Mutating an antibody Fv against a DUF551 domain-containing protein

The target is a DUF551 domain-containing protein from Enterobacterales, possibly a single domain of it: MKWISVGDSLPETRSQFQMVIVASNKGIGVANYNKVNGFERVVLNGGTQYSRLEISHWMYLPEDPVS

The starting Fv is: VH: EVQLVESGGGLVQPGGSLRLSCAASGYTSSHYFIHWVRQAPGKGLEWVGMILRVIGHTRFNPNFKDRFTISADTSKNTAYLQMNSLRAEDTAVYYCATLHNPVTNSWYWGQGTLVTVSS VL: DIQMTQSPSSLSASVGDRVTITCKSSQSIYQDDIDKNYLAWYQQKPGKAPKLLIYWASNLYSGVPSRFSGSGSGTDFTLTISSLQPEDFATYYCQQTLELPETFGQGTKVEIK

The site has two parts: a largely hydrophobic patch around target I21, I28, G29, V30, L61 and P62, and a more polar stretch from V43 to S51 that turns at N45 and G46. At the start, the heavy chain covers the patch and meets the light chain over the turn.

Numbering is sequential along each chain. Antibody residues are always labelled heavy or light, and unlabelled residues belong to the target. Each candidate is made from and compared with the parent sequence, the best design so far. All structures and effects here are computed, and none is measured by experiment.

Heavy L99Y, in CDR-H3, is predicted to weaken binding. The leucine rests against target V43. With tyrosine the model cannot place the complex reliably, so the contacts offer no explanation.

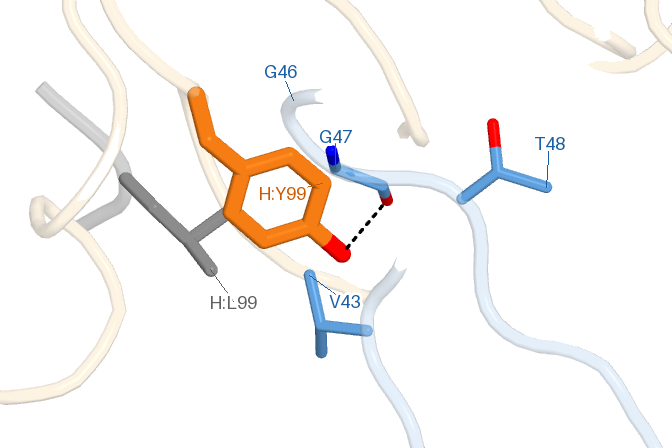
Heavy L99Y near target V43 and G46 to T48, with the old side chain gray, the new one orange and target residues blue. Throughout, dashed lines are the polar contacts of just the one model drawn; only those that persist from model to model count as bonds in the text.

Light Y38N, in CDR-L1, is expected to help, and it becomes the parent sequence. The tyrosine lies against T48 and hydrogen-bonds to its backbone, whereas asparagine makes no lasting contact. Elsewhere, light Q31 gains a bond to the Q49 backbone, heavy L99 and heavy N105 meet G47, and heavy F33 and heavy L99 leave V43. Removing the ring may let this stretch settle differently between the chains.

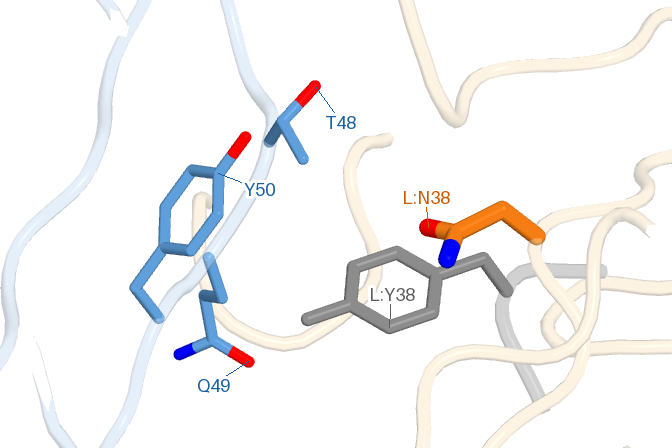
Light Y38N beside target T48, Q49 and Y50.

The candidate with light I34Y, also in CDR-L1, is less likely to bind, by the model. Isoleucine touches Y50, and tyrosine spreads over Q49, Y50 and S51. That wider footprint does not explain the decline.

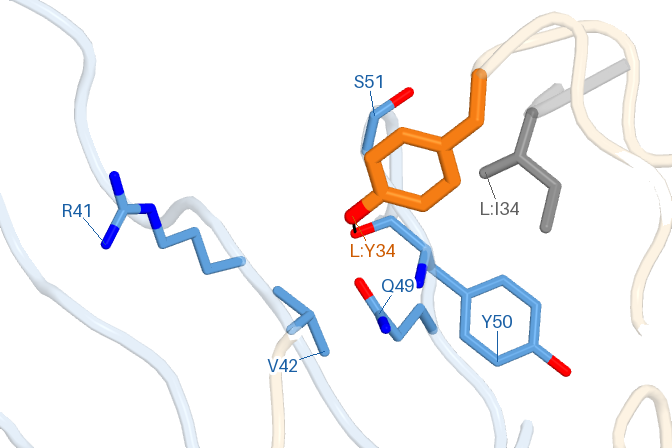
Light I34Y with target Q49, Y50 and S51.

In CDR-H2, heavy I55F is predicted to diminish binding. Isoleucine nestles among target M1, W3, I21 and M59. Phenylalanine loses M1, and neighbouring heavy V54 comes off I21, suggesting that a flat ring fits this hydrophobic surface less well than a compact, branched side chain.

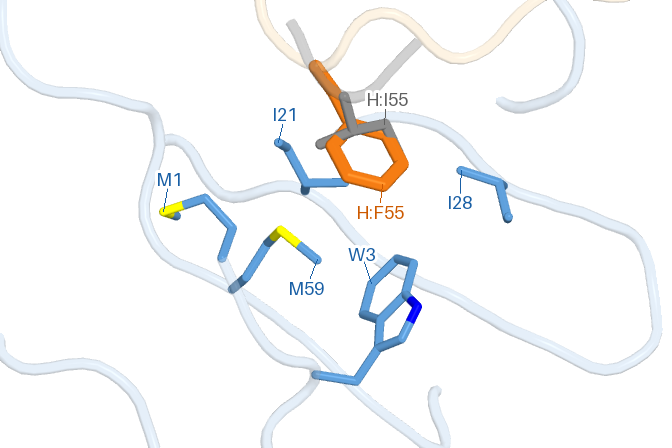
Heavy I55F among target M1, W3, I21 and M59.

Light E102Y, in CDR-L3, is predicted to strengthen binding and is carried forward. Glutamate only grazes N45. Tyrosine lies against G47 and hydrogen-bonds to the backbone of N45, G47 and T48, as well as to the T48 side chain. Heavy F33 also gains V30 and N45, though heavy L99 leaves G47. Glycines leave the main chain exposed, which plausibly suits a ring tipped with a hydroxyl.

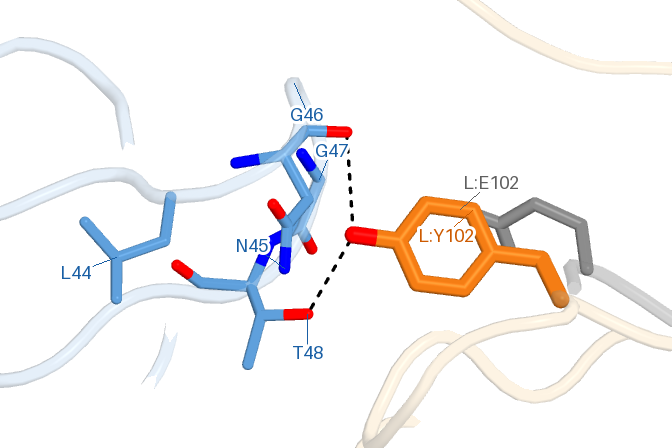
Light E102Y at the target turn, L44 to T48.

Light E99D, in the same loop, leaves predicted binding about the same and is not kept. Glutamate just brushes T48, and the shorter aspartate has no stable partner, so there seems little to lose.

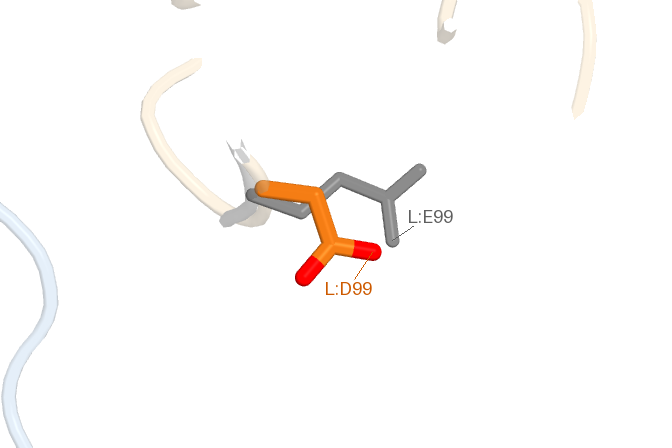
Light E99D, with no target residue close enough to draw.

Heavy F33L, in CDR-H1, is expected to hurt. Phenylalanine bridges both parts of the site, covering G29, V30, N45 and G46, while leucine keeps only G46. Heavy L52 also loses G29. Gains elsewhere, including a bond from the heavy S29 backbone to D64, apparently cannot replace the ring's broad face.

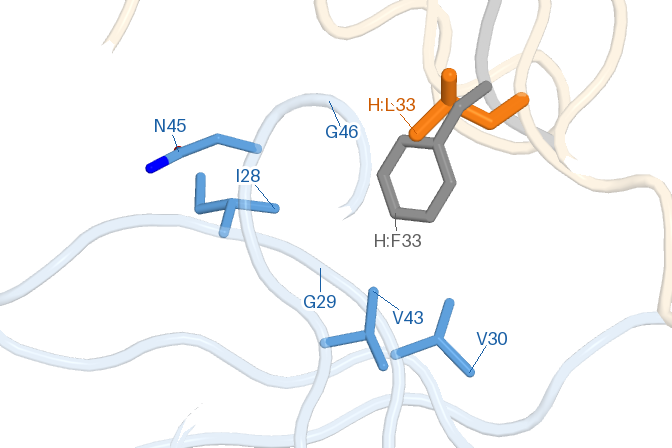
Heavy F33L with target G29, V30, N45 and G46.

With light Y102P, the Fv is far less likely to bind, by the model. Proline gives up all of the tyrosine's contacts with the turn, and heavy R59 loses its bond to N45. Proline has neither the reach nor the hydroxyl, which probably accounts for the drop.

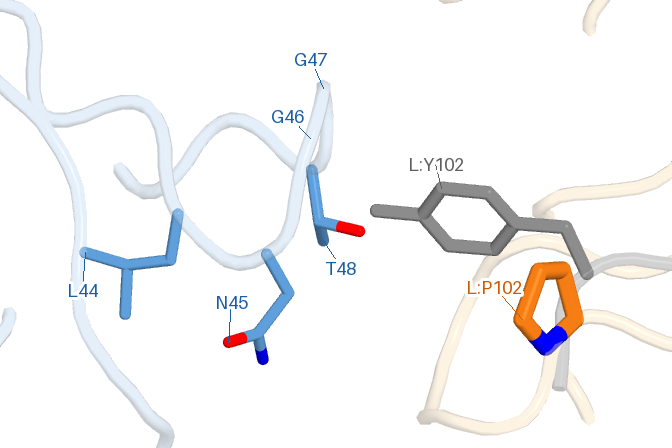
Light Y102P beside target L44 to T48.

Light N38Q is predicted to boost binding and joins the parent sequence. Where asparagine holds nothing, glutamine hydrogen-bonds to the G47 and Q49 backbone and the Q49 side chain, and lies along T48 and Q49. Light W56 and the heavy V103 backbone also gain bonds to Q49. One extra methylene seems to bring the amide within range without the bulk of the original tyrosine.

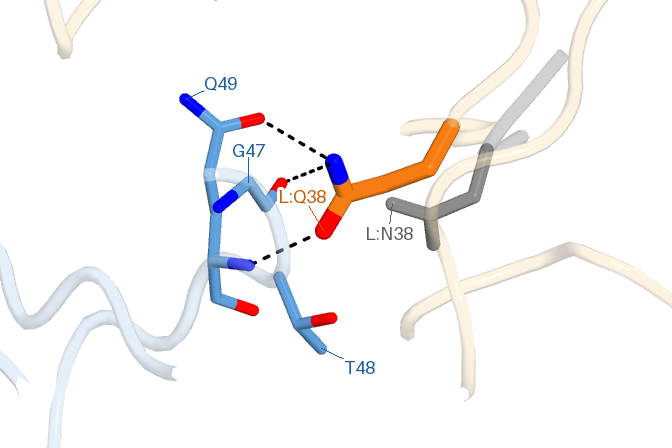
Light N38Q with target G47, T48 and Q49.

Heavy H31I, in CDR-H1, is expected to make little difference, and the parent sequence stands. Neither side chain holds on to the target, and the contact shifts elsewhere have no clear net effect.

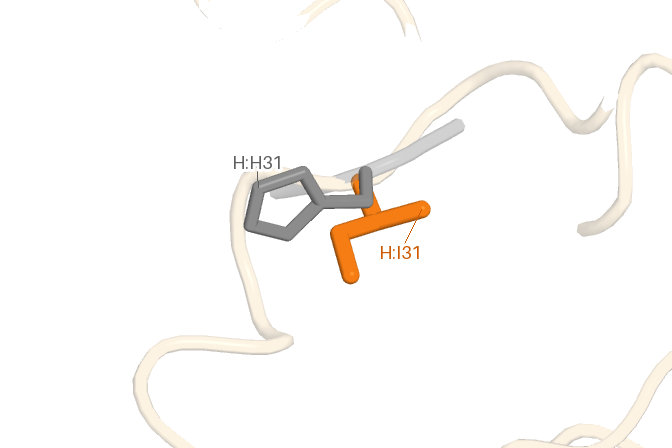
Heavy H31I, with no target residue near enough to show.

Light Y102I is predicted to weaken binding sharply. In this parent sequence the tyrosine bonds to the backbone of L44 as well as N45, G47 and T48. Isoleucine engages none of them, so hydrophobic character alone appears to be no substitute.

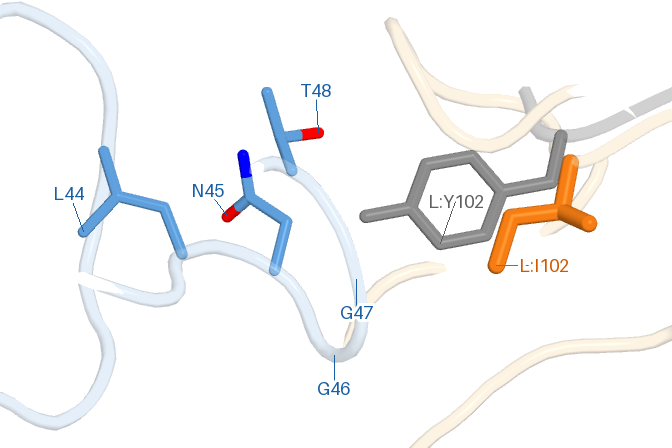
Light Y102I near target L44 to T48.

Light Y102N is expected to hurt. Asparagine can form hydrogen bonds, yet it keeps none of the tyrosine's contacts, and heavy F33 slips off V30 and N45. Its polar group probably falls short of the turn.

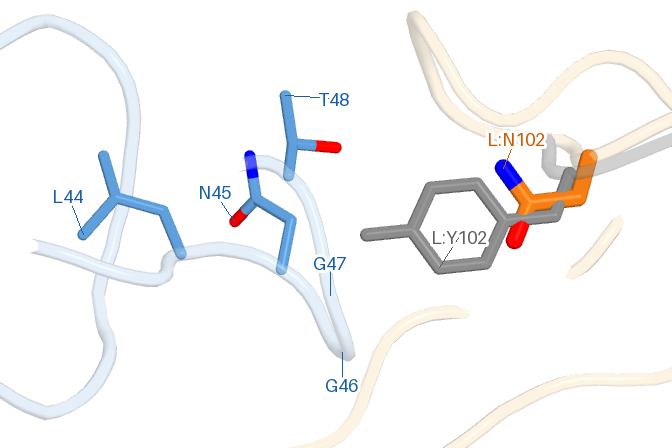
Light Y102N alongside target L44 to T48.

Light L100F, in CDR-L3, makes the candidate much less likely to bind, by the model. Both side chains touch N45, and elsewhere light T97 gains G47 while heavy L99 loses G46. These modest changes do not account for so large an effect.

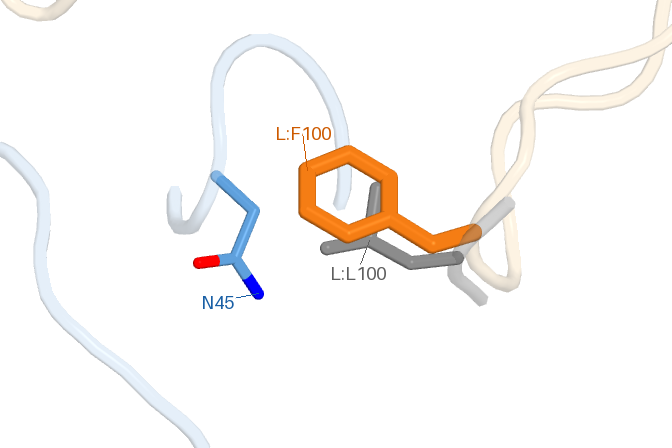
Light L100F next to target N45.

Heavy L52Y, in CDR-H2, is predicted to diminish binding greatly. Leucine sits over G29, and tyrosine extends to I21, I28 and V30 as well. However, heavy Y32 loses V30 and L61, and heavy I55 trades I21 for I28. The larger ring seems to take surface that its neighbours already cover well.

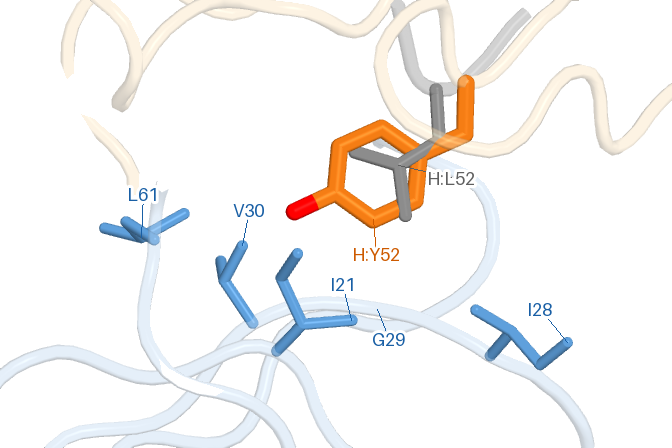
Heavy L52Y with target I21, I28, G29 and V30.

Heavy N105D, in CDR-H3, is about as likely to bind as the parent sequence, by the model, and is set aside. Asparagine rests on G47, while aspartate only skims G47 and Q49. Gains at M19 and V43 may offset losses elsewhere, including the heavy P102 backbone bond to Q49.

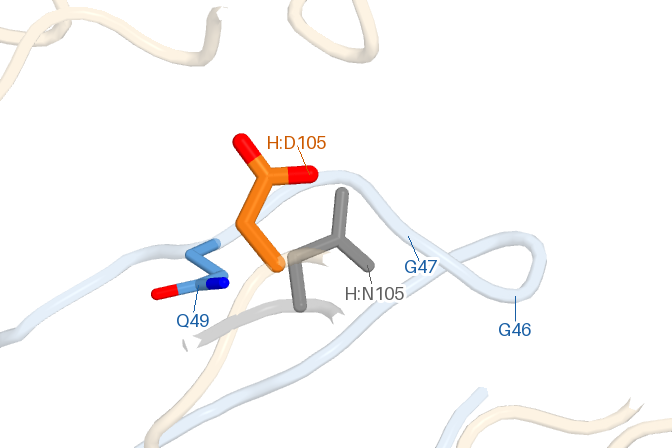
Heavy N105D near target G46, G47 and Q49.

Heavy I55W is predicted to weaken binding. Tryptophan keeps the isoleucine's contacts with W3 and M59 and reaches M1, but gives up I21. As with phenylalanine here, an aromatic ring costs CDR-H2 a contact with I21, which again hints at a poorer fit.

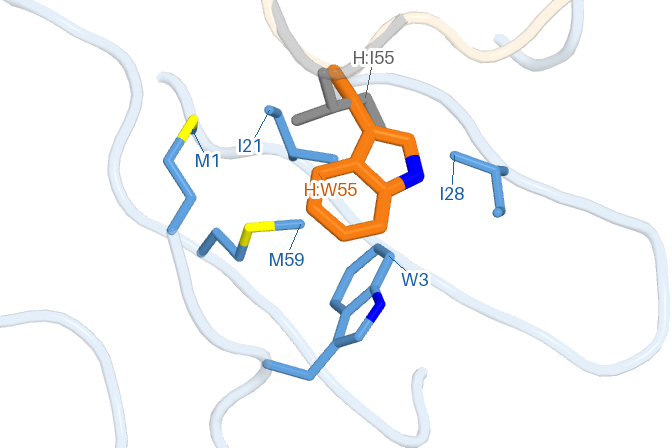
Heavy I55W among target M1, W3, I21 and M59.

Next door, heavy V54Y is expected neither to help nor to hurt, and is not retained. Valine touches I21 and P62, and tyrosine touches L61 and P62. Swapping one hydrophobic partner for another looks like an even trade.

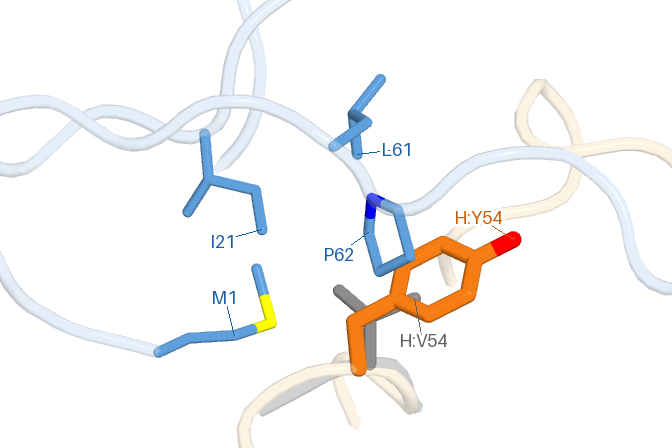
Heavy V54Y with target I21, L61 and P62.

Light Q31Y, in CDR-L1, is expected to hurt badly. Tyrosine preserves the contact with Y50 but loses the glutamine's hydrogen bond to the Q49 backbone, and heavy P102 loses its bond to Q49 too. The amide probably helps secure the polar network around that residue.

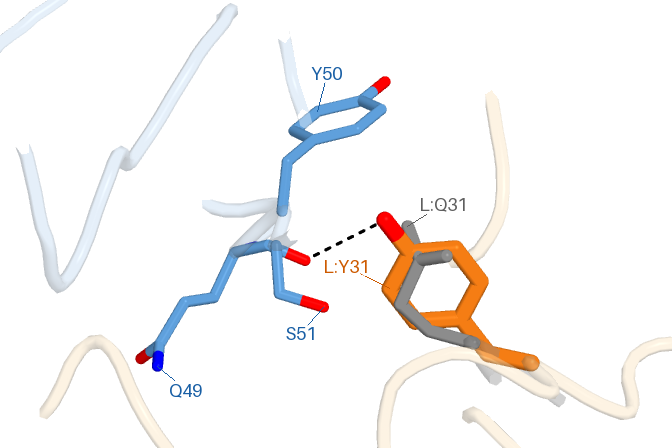
Light Q31Y beside target Q49, Y50 and S51.

The best design overall carries light Y38Q/E102Y, with the glutamine reached by way of asparagine. By the model it is far more likely to bind than the starting Fv, although confidence in its predicted interface is only moderate. Its sequence is: VH: EVQLVESGGGLVQPGGSLRLSCAASGYTSSHYFIHWVRQAPGKGLEWVGMILRVIGHTRFNPNFKDRFTISADTSKNTAYLQMNSLRAEDTAVYYCATLHNPVTNSWYWGQGTLVTVSS VL: DIQMTQSPSSLSASVGDRVTITCKSSQSIYQDDIDKNQLAWYQQKPGKAPKLLIYWASNLYSGVPSRFSGSGSGTDFTLTISSLQPEDFATYYCQQTLELPYTFGQGTKVEIK

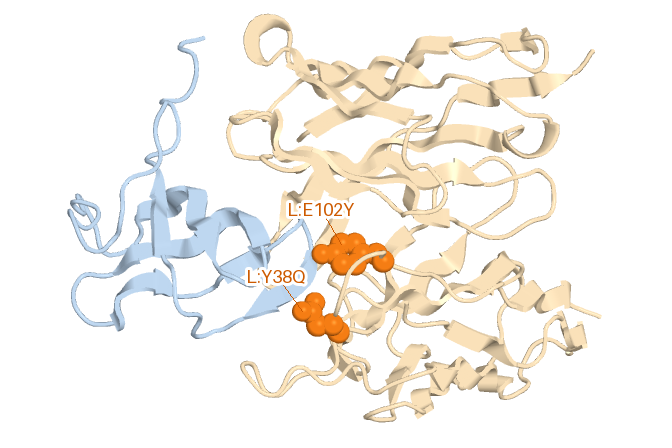
The whole final complex, with the target pale blue, the binder pale orange and the side chains of light Y38Q/E102Y as orange spheres.

The predictions favor a binder that hydrogen-bonds to the target's exposed backbone from L44 to Q49, using side chains long enough to reach it: tyrosine at light 102 and glutamine at light 38 and light 31. On the hydrophobic patch they favor phenylalanine at heavy 33, bridging to the turn, with compact aliphatic residues at heavy 52 and heavy 55. Leucine is also preferred to phenylalanine at light 100. Heavy H35, heavy R59 and light D33 add modelled hydrogen bonds, but no mutation tests them.

Heavy 31, heavy 54, heavy 105 and light 99 each tolerate the one substitution tried. The predictions argue against shrinking light Y102 or heavy F33, and against the aromatic replacements tried at heavy 52, 55 and 99 and light 31, 34 and 100, even where the ring touches more of the target.